User: The target is the 5S rRNA maturation endonuclease (ribonuclease M5) from Desulfurobacteriaceae, or one domain of it.

Target sequence: MEGKELKHFLVRLRQFNLKHPDWAVLVEGKRDRRALERLGVENVIDLKGRKFHDVAEYLSENFRGVVLLTDFDPEGEEIFNKLSRILKGYGLKVDGSFREELRQTGVKFVEKIVEELRRRDGI

Starting nanobody, numbered sequentially along the chain: EVQLVESGGGLVQPGRSLTLSCAASGFTFRHRPMGWYRQAPGKQRELVAAISSSSTYYADSVKGRFTISRDNAKNSIYLQMNSLRPEDTALYYCAAYLTSTKKMYWGQGTQVTVSS

Expert: All structures and outcomes here are model predictions, not experimental results.

User: In the first round, what does S53D+Y57N do to affinity for the target?

Expert: It sharply reduces predicted affinity. Originally, binder Ser53 hydrogen-bonds to target Glu42, and binder Tyr57 lies against target Gln15, Leu18 and Lys19. The variant cannot be placed reliably. Charge repulsion from aspartate or loss of the aromatic ring could each be responsible.

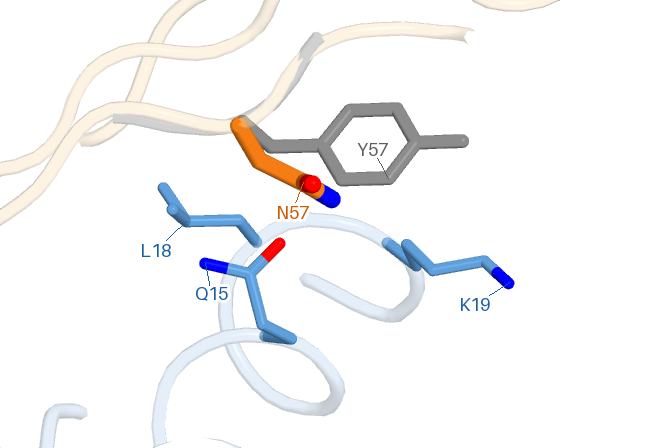
Y57N overlaid on the earlier pose, with the old side chain gray, the new one orange, and target Gln15, Leu18 and Lys19 blue. Each close-up shows one of several predicted models, with close polar atoms joined by dashes; the text counts only contacts that most of the models share.

User: Would Y97L bind better or worse than the incumbent, still the starting design?

Expert: Far worse, by prediction. Binder Tyr97 rests on target Pro21 and Asp22 and hydrogen-bonds to the Asn62 backbone. Leucine yields no dependable pose, plausibly because it lacks both ring and hydroxyl.

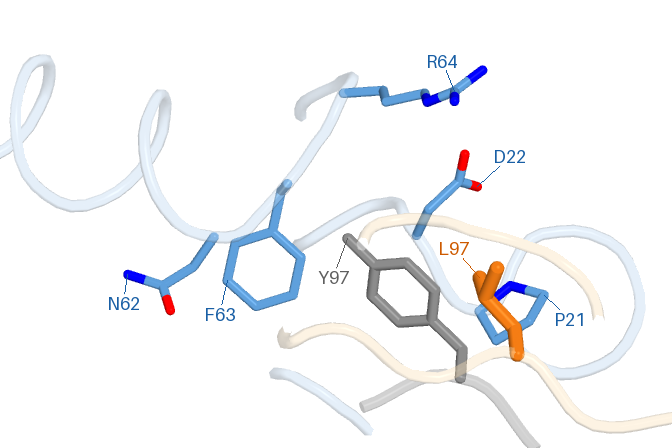
Y97L beside target Pro21, Asp22 and Asn62.

User: For S52I, which way does binding move?

Expert: Steeply downward in the model. Binder Ser52 touches and hydrogen-bonds to target Glu42, whereas isoleucine leaves the complex uncertain. Its branched bulk may not fit here.

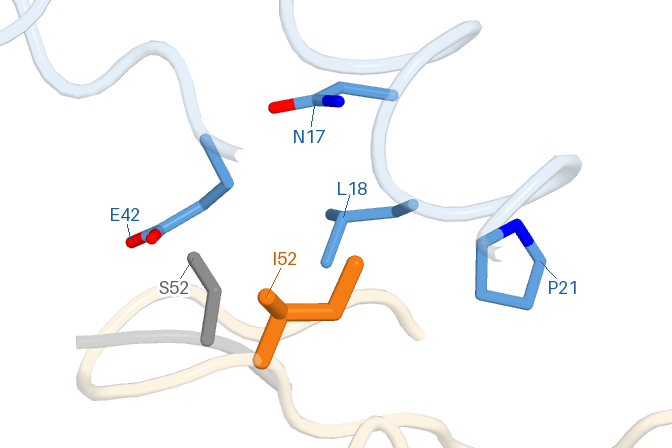
S52I near target Leu18 and Glu42.

User: What does S54H+K102L do to affinity?

Expert: It greatly reduces computed affinity. Binder His54 touches target Gly40 without serine's hydrogen bond to that backbone. Binder Lys102 hydrogen-bonds to the target's Ser60 backbone and, through its own backbone, to Arg64; leucine instead lies against target Tyr58 and Phe63. Binder Ser53 also loses its bond to target Glu42. These polar losses probably matter, but neither change can be singled out.

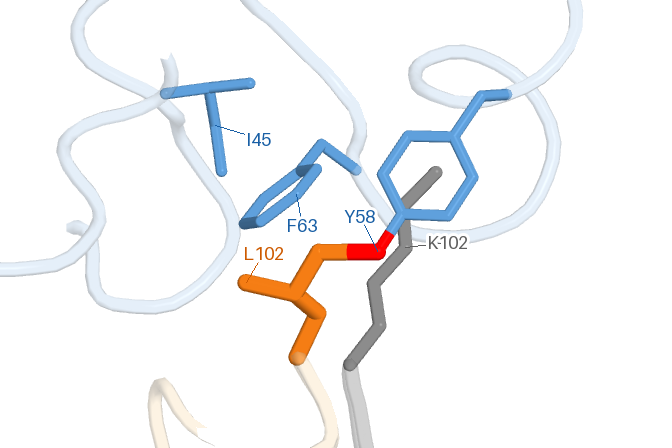
K102L with target Ile45, Tyr58 and Phe63, the old binder overlaid on the new pose.

User: Would Y57T bind better or worse than the incumbent?

Expert: Much worse, the model predicts. Tyrosine's contacts with target Gln15, Leu18 and Lys19 give way to an uncertain pose. Threonine, like asparagine earlier, seems too short to cover this helical surface.

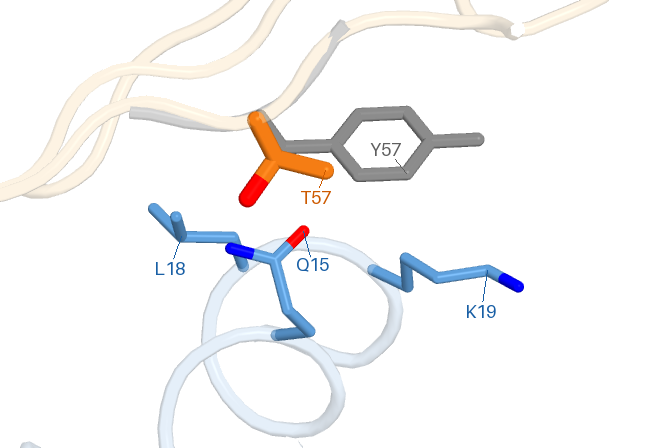
Y57T overlaid on the earlier pose, beside target Gln15, Leu18 and Lys19.

User: In which direction does S55N+T99P move binding?

Expert: Upward: predicted binding improves, and this becomes the incumbent. Binder Asn55 keeps serine's contact with target Arg14 and gains a hydrogen bond to the Gly40 backbone, while binder Ser54 loses its own. Binder Pro99 meets target Phe63 as threonine does, and may stiffen CDR3. Either change could supply the gain.

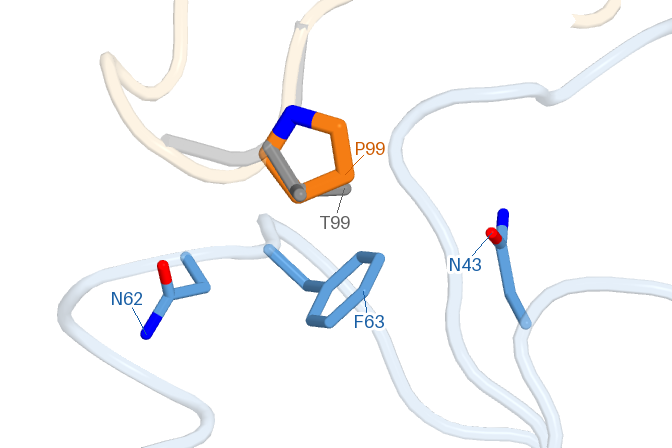
T99P near target Asn43, Asn62 and Phe63.

User: What does Y97N do to affinity?

Expert: It reduces modelled affinity severely, with no trustworthy pose. Asparagine can form hydrogen bonds, but probably cannot match tyrosine's reach across target Pro21 and Asp22 to the Asn62 backbone.

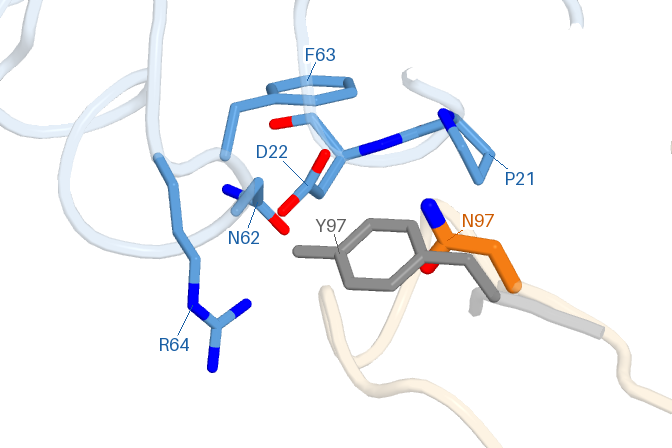
Y97N overlaid on the earlier pose, beside target Pro21, Asp22 and Asn62.

User: Would S52L+P99Q bind better or worse than the incumbent?

Expert: It is expected to bind far worse. In the incumbent, Ser52 bonds to target Glu42 and Pro99 touches target Phe63; the variant's placement is unreliable. Crowding at binder position 52 would echo the isoleucine result, though losing proline may contribute.

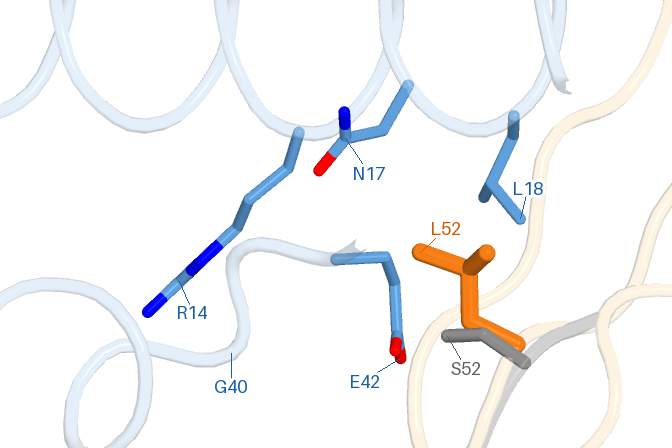
S52L overlaid on the earlier pose, near target Leu18 and Glu42.

User: For T56V+Y97L, which way does binding go?

Expert: Downward: predicted binding deteriorates greatly. Without a credible pose, neither binder Thr56's backbone bond to target Gln15 nor binder Tyr97's contacts have a clear replacement. Y97L is already damaging alone in the starting design, so this says little about valine.

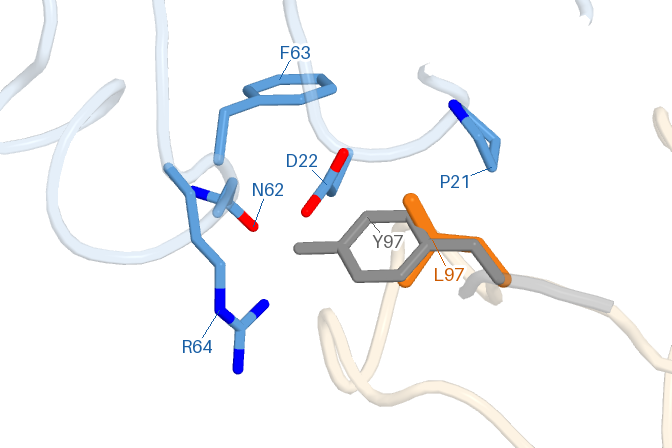
Y97L overlaid on the earlier pose, near target Pro21, Asp22 and Asn62.

User: What does S52G do to affinity?

Expert: It raises predicted affinity and is carried forward. Glycine gives up serine's hydrogen bond to target Glu42 and only grazes that residue and Leu18, but the backbone of binder Ser53 now bonds to Glu42. Removing the side chain may let CDR2 settle more favorably, consistent with the poor showing of bulkier residues.

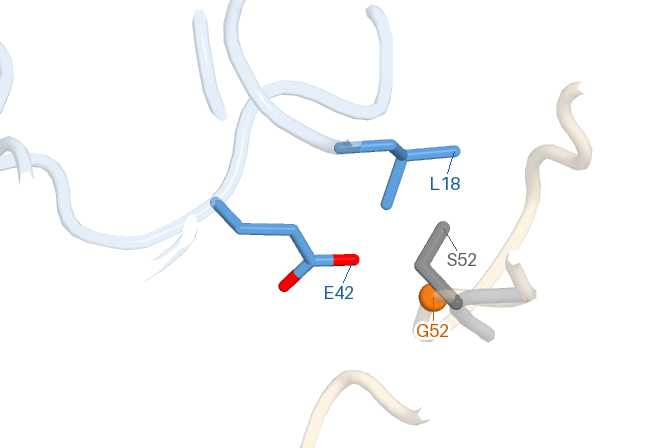
S52G beside target Leu18 and Glu42.

User: Would P33I bind better or worse than this incumbent?

Expert: Better, by prediction, so it is kept. Binder Pro33 in CDR1 contacts target Glu42; isoleucine retains that contact and also reaches target Leu18 and Pro21. Covering this hydrophobic patch likely explains the gain.

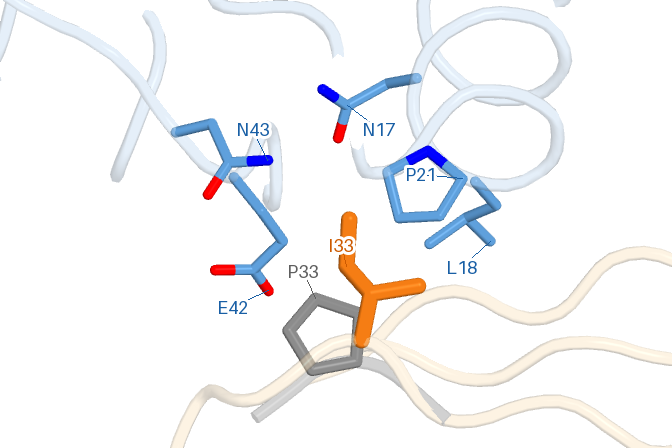
P33I among target Leu18, Pro21 and Glu42.

User: In which direction does Y97D move binding?

Expert: Far downward in the model, leaving no convincing pose. Aspartate removes the ring that rests on target Pro21 and Asp22, and its negative charge may also repel Asp22.

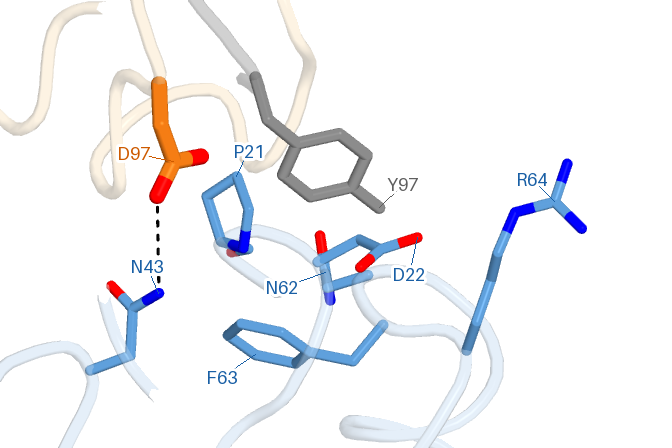
Y97D near target Pro21, Asp22 and Asn62.

User: What does S53M+P99E do to affinity?

Expert: It strongly reduces computed affinity. Binder Met53 keeps the backbone bond to target Glu42 but loses the one from serine's hydroxyl. Binder Glu99 touches target Asn62 as well as proline's partner Phe63, and binder Asn55 loses a bond the incumbent makes to the target's Leu39 backbone. The missing hydroxyl or a looser CDR3 could be responsible.

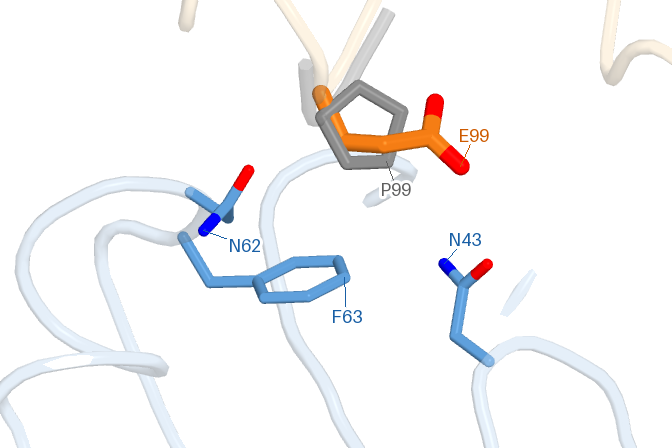
P99E beside target Asn43, Asn62 and Phe63.

User: Would S54T bind better or worse than the incumbent?

Expert: Neither: predicted binding is about the same, and the incumbent stays. Serine and threonine both merely brush target Gly40 and Glu42, so the extra methyl seems to matter little. Binder Asn55 gains a hydrogen bond to target Arg14 without evident benefit.

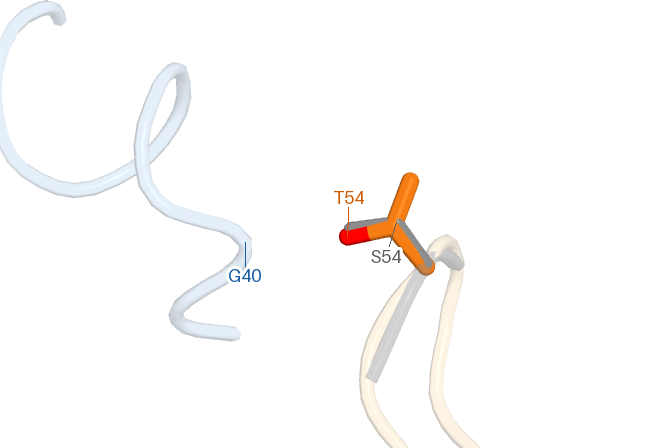
S54T beside target Gly40.

User: For S54Y+P99Q, which way does binding move?

Expert: Downward: modelled binding deteriorates. Binder Tyr54 meets target Gly40 more fully than serine does. Binder Gln99 keeps the contact with target Phe63, adds Asn62 and hydrogen-bonds to Asn43. These additions don't explain the decline; losing proline, or binder Asn55's bond to the target's Leu39 backbone, might.

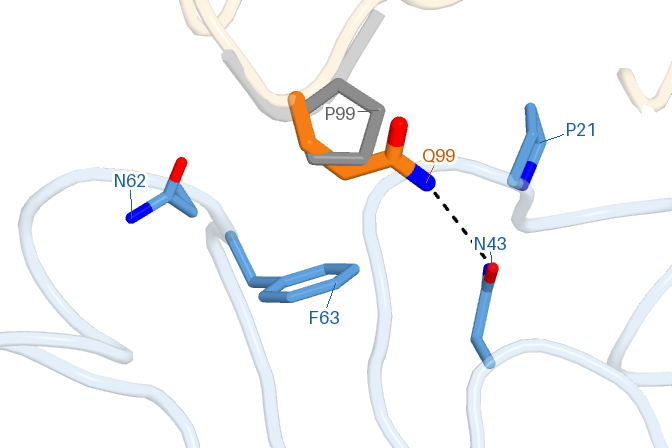
P99Q near target Asn43, Asn62 and Phe63.

User: What does N55A do to affinity?

Expert: It leaves predicted affinity about the same and is not kept. Alanine still touches target Arg14 but drops asparagine's hydrogen bonds to the Leu39 and Gly40 backbones, while binder Ile33 gains contact with target Asn17. Those bonds appear dispensable, which makes them a weak explanation for earlier outcomes.

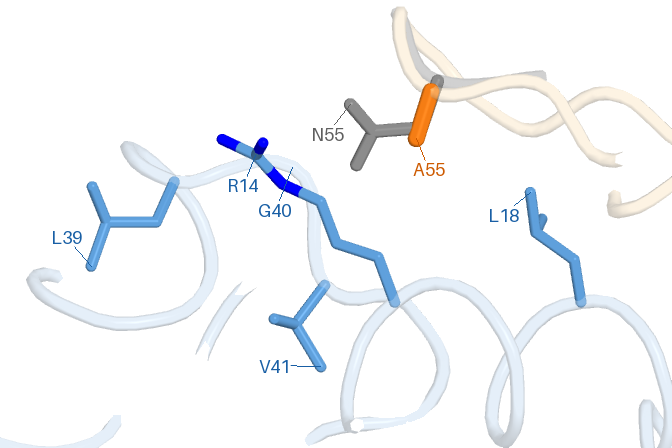
N55A beside target Arg14, Leu39 and Gly40.

User: Would N55F bind better or worse than the incumbent?

Expert: About the same in the model, so asparagine stays. Phenylalanine preserves contact with target Arg14 and Gly40 without the backbone hydrogen bonds, again suggesting a tolerant position.

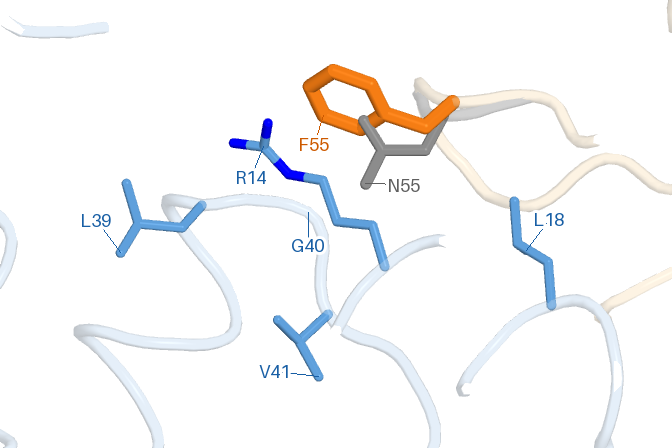
N55F beside target Arg14, Leu39 and Gly40.

User: Which design is best overall?

Expert: The one carrying P33I+S52G+S55N+T99P, which has a confidently modelled interface and is predicted to bind far better than the start.

Its sequence: EVQLVESGGGLVQPGRSLTLSCAASGFTFRHRIMGWYRQAPGKQRELVAAIGSSNTYYADSVKGRFTISRDNAKNSIYLQMNSLRPEDTALYYCAAYLPSTKKMYWGQGTQVTVSS

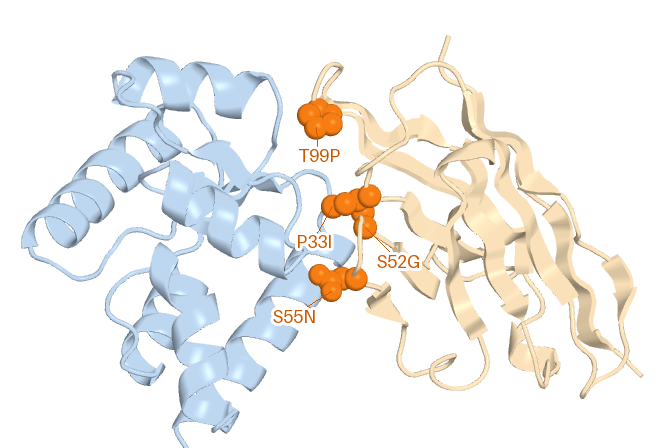
The final complex, with the target pale blue, the binder pale orange and side chains that differ from the start as orange spheres.

User: What does this target want from a binder?

Expert: The predictions favor tyrosines at binder positions 57 and 97, the first covering target Gln15, Leu18 and Lys19, the second spanning target Pro21, Asp22 and the Asn62 backbone. They also favor hydrophobic Ile33 against target Leu18 and Pro21, and a minimal Gly52 beside Ser53, whose backbone and hydroxyl both engage target Glu42.

Binder Pro99 against target Phe63, and binder Lys102 along target Ser60 to Arg64, look worth keeping, although they, like binder Ser53, are only varied in paired changes. Binder position 55 accepts small, polar or aromatic side chains, and 54 accepts serine or threonine.

The predictions disfavor bulk at binder position 52 and smaller, nonaromatic replacements for either tyrosine. Added contacts or hydrogen bonds alone do not ensure better predicted binding.